# Redesigning a nanobody against a viral endolysin

The target is a viral endolysin, an enzyme that breaks down bacterial cell walls. The site is a lysine-rich helical surface and an adjoining loop.

Target sequence: MSSLMCMALVIFSEARGEPLKGKQAVAEVVATRSIEWNKDVCGVIYQKGQFTGIRNVKPPKEGTPARKEWEDCHAIAKKYVHDEKAVTKYKVKRPTNFTNRALYFNRGSSCSNGNYKITKIGNHVFCR

Starting nanobody: EVQLVESGGGLVQAGGSLRLSCVASGITISNLDMAWYRQPPGNERDWVATIHGSSTDYADSVKGRFTVSRDNAKNTLYLQMNSLEPEDTATYYCWDMDTEIWGQGTLVTVSS

Predicted structure:
């Protein structure tokens, strides 16, 4: 499975119904993990105990109500996979992002596991 | 076979303007995701601007001064640079994100 497909699936699974910035923020967390943990995008996403709901998600068929949202997630995924590759493969300086390098997120307003709150976007809080 | 060639760099005084061009051959750029990066002397390549379809995005250090655009008829990506500062001195590269092809770079030197 390609990095693009893995990223699109996790955004769609984790941020369906969220605003644009909420979808982008999920992509930023995955990219941050990939860069900081030195692990490819699919390895981050399919790590044991992570994003377990993704295993039951498939791209919606053309003409279904969910297809437009899937295509939005796919477009976001493309951008963030390219940005991650620029950093890891071509040693480009990592751009700043609006989650300030969050490594975790959960629904609600408070971070789990004693993690530091960075920001809330839509229904998710983003944490480090 | 796919090639990106930057041009338009040179020496300019602070406060001046330059327009960089990135001419593509072997590929049509009209719908591609492309970016400008710059490498200051002795430093890492740093992101400047991205164009995705009709959407653009910029590094904070260049917002309001730089504009990325594309001319599909000429198969060319542009970077308009205004209000140049000495800190903008760098070699500027264009990058096609889909093919992962970089241009050779064009040097911009901004003097006081």

None of these binders has been made or assayed; their structures and binding effects are predictions. Numbering runs sequentially along each chain, without an antibody scheme. Each round modifies the parent sequence, the best design so far.

Initially, the binder's Asp33 in CDR1 forms a salt bridge with target Lys78, and Glu100 in CDR3 pairs with target Lys85 and Lys89. Framework residues meet the target loop at Val92 and Lys93.

## Round 1

Trp95Ser + Asp98Gln sends computed binding sharply down. In the parent's CDR3, Trp95 rests against target Ala86 and Tyr90, while Asp98 grazes target His82. The variant cannot be placed reliably, perhaps partly because serine covers much less surface.

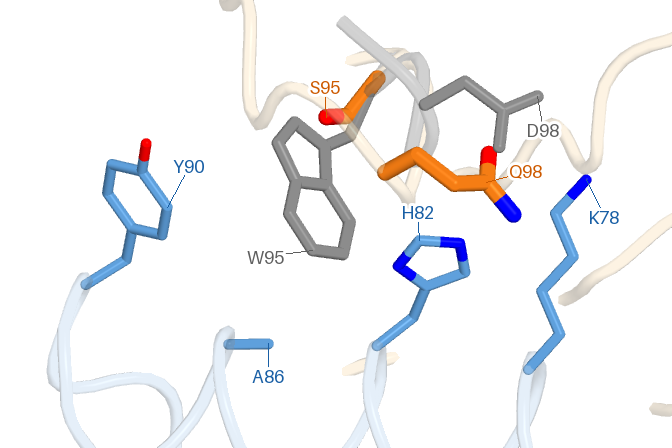
Trp95Ser + Asp98Gln overlaid on the parent pose near target Lys78, His82, Ala86 and Tyr90, with old side chains gray, new ones orange and target residues blue. Throughout, dashed lines are the polar contacts of just the one model drawn; the description keeps to bonds found in a majority of the models.

## Round 2

With Ser55Ile + Glu100Asp, the modelled interface improves, giving a new parent sequence. The shorter Asp100 keeps both salt bridges and a hydrogen bond to target Tyr90, but loses packing against target Lys85. Binder position 55 makes no lasting contact either way, so the contacts leave the gain unexplained.

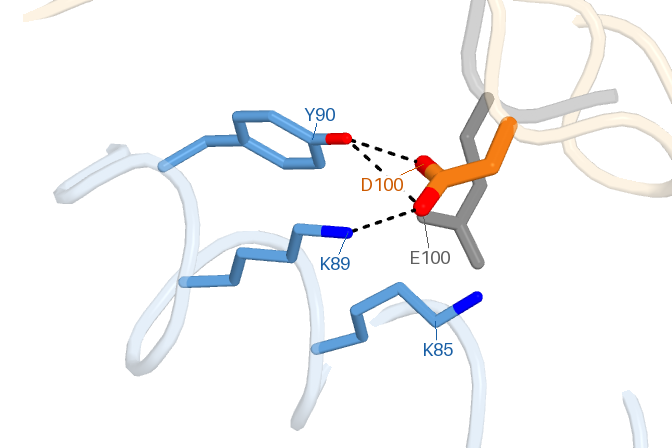
Glu100Asp beside target Lys85, Lys89 and Tyr90.

## Round 3

Asp33Asn + Asp100Asn scores far below the parent sequence. No dependable binding position emerges. Asparagine preserves size but removes charge, suggesting that losing the salt bridges to target Lys78, Lys85 and Lys89 together costs too much.

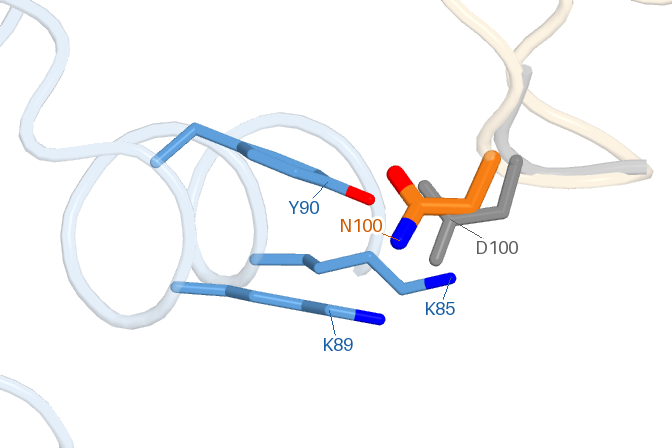
Asp100Asn overlaid on the parent pose near target Lys85, Lys89 and Tyr90.

## Round 4

After Asp33Asn + Asp98Asn, computed binding drops steeply. Both parent aspartates pair with target Lys78. Asn33 instead hydrogen-bonds to target His82 and Asn98 disengages, so leaving that lysine without either partner may explain the drop.

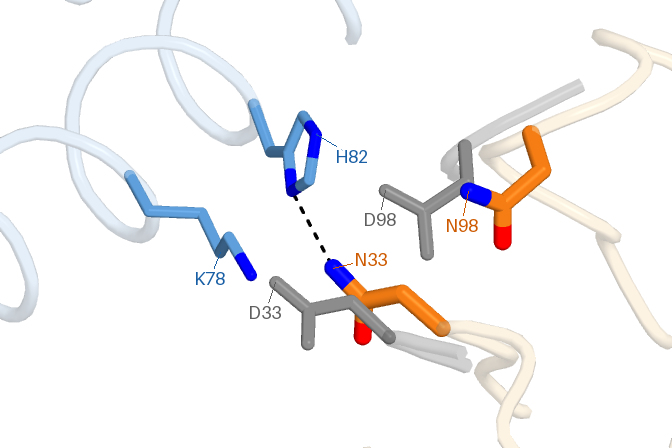
Asp33Asn + Asp98Asn beside target Lys78 and His82.

## Round 5

Asn31Gly + Asp33Trp + Thr99Asn raises computed binding, and all three substitutions carry forward. Position 33 trades its salt bridge for packing against target Ala75, Lys78 and Lys79. The lysines' long hydrocarbon stems plausibly suit an aromatic ring. Binder positions 31 and 99 have no stable contacts, though they could contribute indirectly.

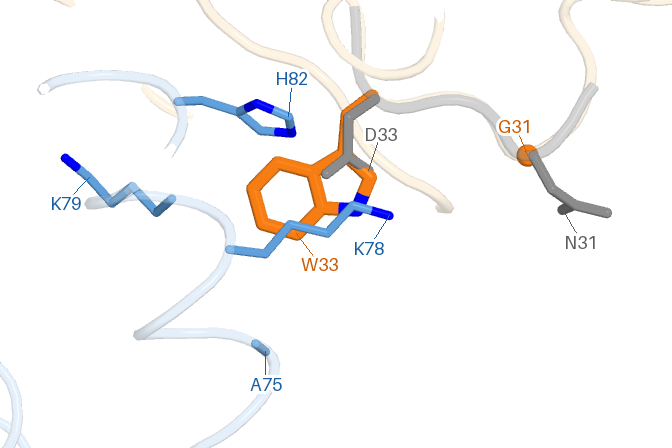
Asp33Trp + Asn31Gly with target Ala75, Lys78, Lys79 and His82.

## Round 6

Trp33Tyr + Asp57Trp scores above the parent sequence and replaces it. Tyr33 retains the packing, reaches target His82 and hydrogen-bonds to the backbone of target Ala75. In CDR2, Trp57 lies against target Lys79, which aspartate only brushed, and binder Thr50 joins it there. Either substitution may help by covering this helix more fully.

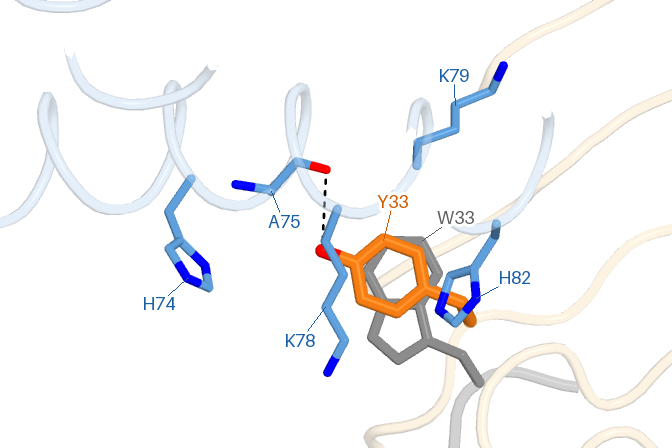
Trp33Tyr among target Ala75, Lys78, Lys79 and His82.

## Round 7

With His52Phe + Trp57Asn + Asp100Tyr, the modelled interface deteriorates severely, and the binder's placement becomes uncertain. Its His52 only skims target Ala75, so likelier causes are losing the ring against target Lys79 and the charge facing target Lys89.

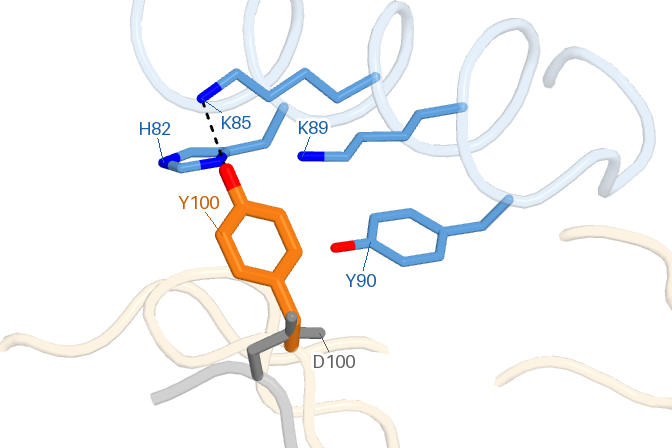
Asp100Tyr near target His82, Lys85, Lys89 and Tyr90.

## Round 8

Tyr33Arg + Asp98Glu + Asp100Tyr takes computed binding far down, leaving no reliable pose. Arginine brings positive charge toward target Lys78 and Lys79, glutamate lengthens the acid paired with Lys78, and tyrosine cannot form a salt bridge with target Lys89. Any of these could hurt.

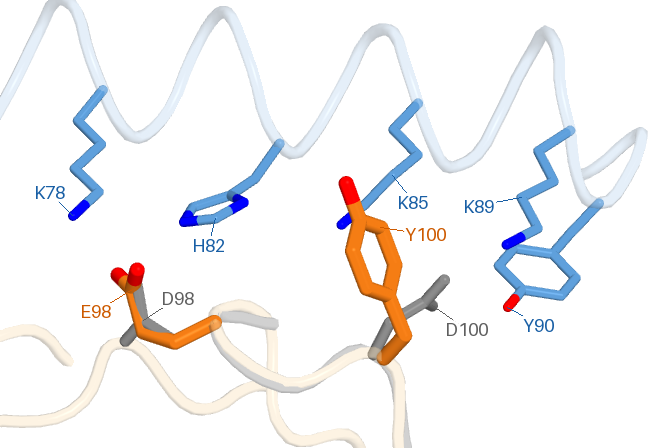
Asp98Glu + Asp100Tyr overlaid on the parent pose near target Lys78, His82, Lys89 and Tyr90.

## Round 9

Thr50Gly + Ile55Gln + Asp98Thr scores below the parent sequence. Gly50 loses contact with target Lys79. Ile55 by now leans on target Leu20, which polar glutamine merely grazes. Thr98 gives up the salt bridge to target Lys78 and the hydrogen bond to target His82, and new hydrogen bonds elsewhere apparently fail to compensate.

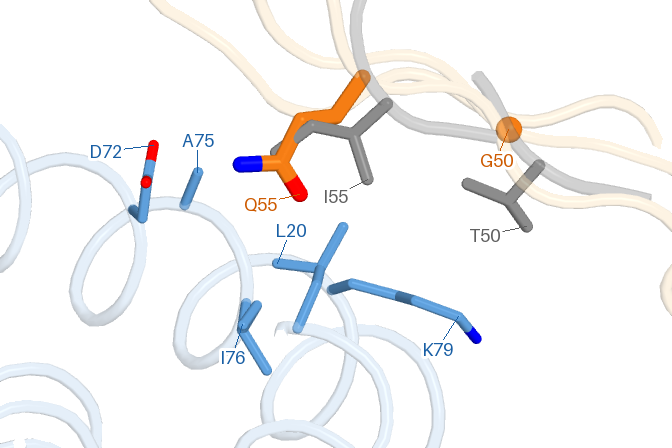
Thr50Gly + Ile55Gln with target Leu20, Asp72, Ala75, Ile76 and Lys79.

## Round 10

Under Trp57Asp + Asp100Glu, the modelled interface deteriorates greatly. Glu100 still engages target Lys89 and Tyr90 and adds Lys85, but Asp57 hardly reaches target Lys79, and binder Thr50 loses its packing there. An opposite charge seems a poor replacement for the ring, although the two substitutions are not separated.

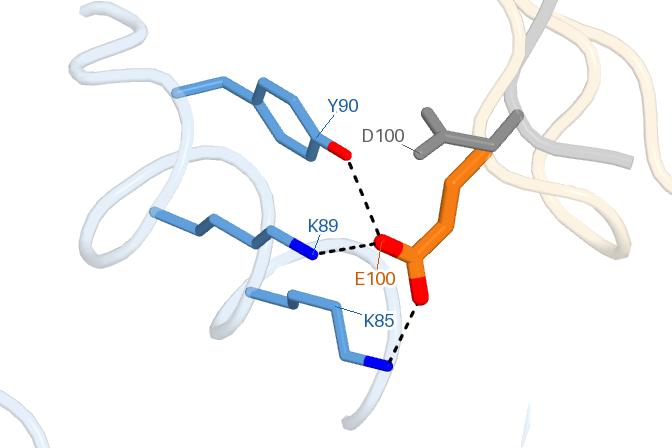
Asp100Glu beside target Lys85, Lys89 and Tyr90.

## Round 11

For Tyr33Arg + Asp100Val, computed binding falls a long way, with no trustworthy placement. Valine can neither pair with target Lys89 nor hydrogen-bond to target Tyr90, and arginine may be repelled by the lysines that Tyr33 covers.

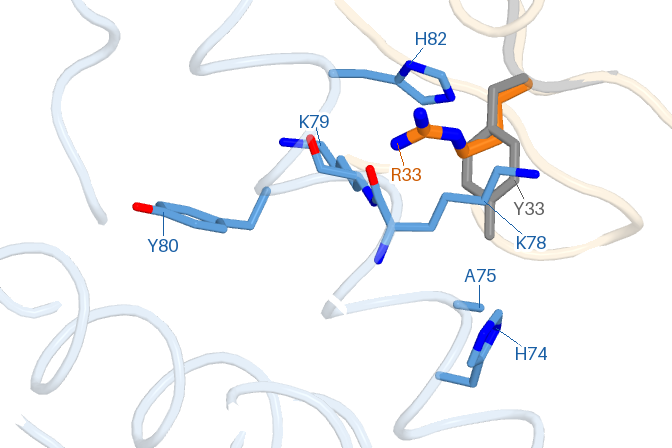
Tyr33Arg overlaid on the parent pose near target Ala75, Lys78, Lys79 and His82.

## Round 12

Tyr33Ser + Thr50Tyr + Trp95Val scores about level with the parent sequence, which is kept. Ser33 makes only glancing contacts, and Val95 loses the packing against target Lys85, Ala86 and Tyr90. Tyr50, however, covers target Lys79 and His82 and hydrogen-bonds to the latter, possibly offsetting those losses.

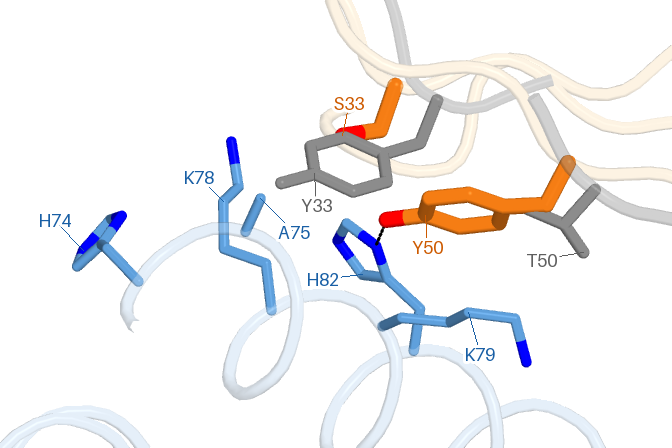
Tyr33Ser + Thr50Tyr with target Ala75, Lys78, Lys79 and His82.

## Round 13

Tyr33Arg + Thr50Asp + Asp100Ile scores far below the parent sequence, and its pose is unresolved. Asp50 could in principle attract target Lys79, but any benefit seems outweighed by replacing the Tyr33 ring and the acid facing target Lys89.

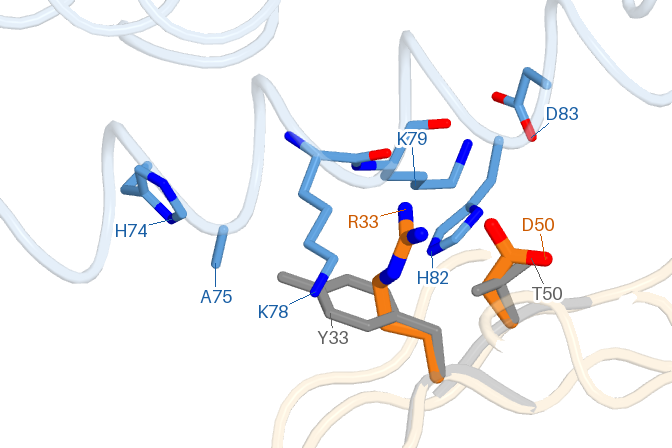
Tyr33Arg + Thr50Asp overlaid on the parent pose near target Lys78, Lys79, His82 and Asp83.

## Round 14

With Tyr33Arg + Trp57Tyr, computed binding goes down heavily. The binder has no settled position despite keeping Asp100 and an aromatic residue at 57. This points toward charge repulsion between Arg33 and target Lys78 and Lys79, though the smaller ring at 57 may also matter.

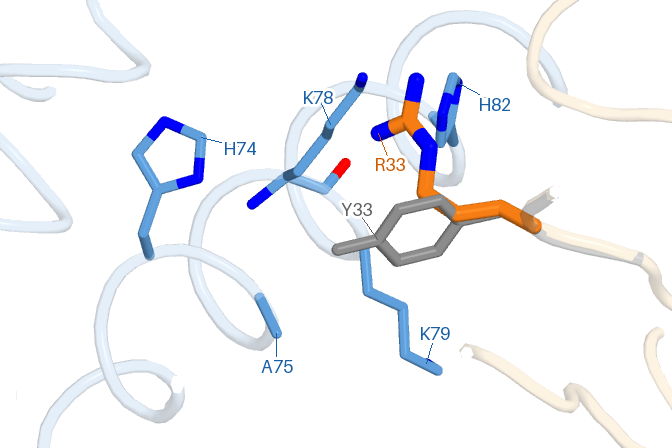
Tyr33Arg overlaid on the parent pose beside target His74, Ala75, Lys78, Lys79 and His82.

## Round 15

Tyr33Asp + Ile55Glu makes the modelled interface much worse. Asp33 regains its salt bridge with target Lys78 but loses target Ala75 and Lys79, while Glu55 leaves target Leu20. Binder Met97 also loses backbone hydrogen bonds to target His82 and Lys85. Added negative charge apparently cannot replace this close fit.

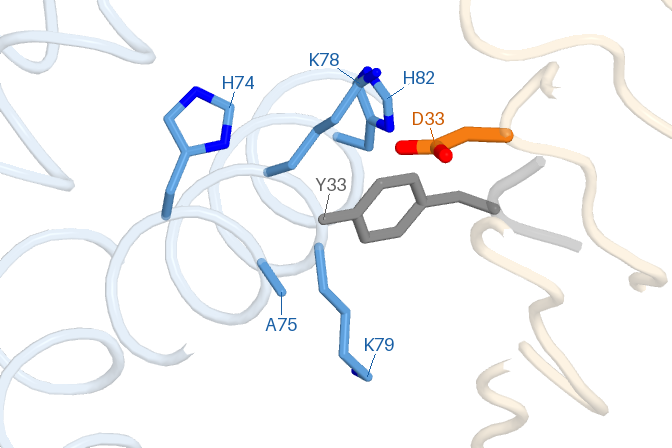
Tyr33Asp among target Ala75, Lys78, Lys79 and His82.

## Round 16

Trp57Glu + Asp100Trp drives computed binding far down, with no credible pose. Glutamate removes the broad surface against target Lys79, while tryptophan puts uncharged bulk where aspartate meets target Lys89 and Tyr90. Both plausibly contribute.

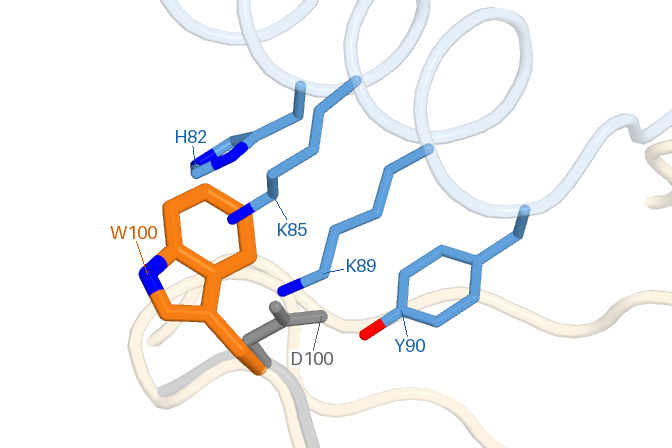
Asp100Trp overlaid on the parent pose near target His82, Lys85, Lys89 and Tyr90.

## What this target wants

The best design comes from round 6 and carries Asn31Gly + Asp33Tyr + Ser55Ile + Asp57Trp + Thr99Asn + Glu100Asp. Its computed binding is far above the starting nanobody's, and its interface is confidently predicted.

Final sequence: EVQLVESGGGLVQAGGSLRLSCVASGITISGLYMAWYRQPPGNERDWVATIHGSITWYADSVKGRFTVSRDNAKNTLYLQMNSLEPEDTATYYCWDMDNDIWGQGTLVTVSS

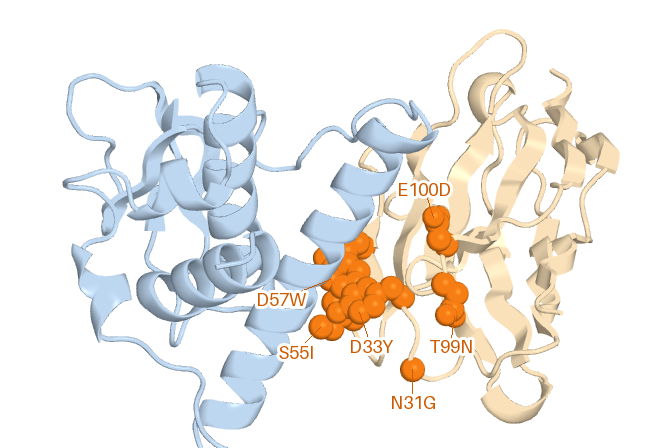
The final complex, with the target pale blue, the binder pale orange and side chains that differ from the start as orange spheres.

The predictions favor aromatic cover over the target helix from Ala75 to His82, supplied by binder Tyr33 and Trp57, with nonpolar Ile55 against target Leu20. A tyrosine at binder position 50 may offer alternative cover. They also favor short acids in CDR3: Asp98 for target Lys78 and His82, and Asp100 for target Lys89 and Tyr90.

The binder's Met97 backbone and framework contacts with the target loop extend the interface. Binder Trp95 adds packing, although one variant does about as well without it.

In the binder, the predictions argue against arginine at 33, nonacidic residues at 100, replacing Asp98, and exchanging packing residues for acids simply because lysines are nearby. Since every round combines substitutions, these preferences remain inferences.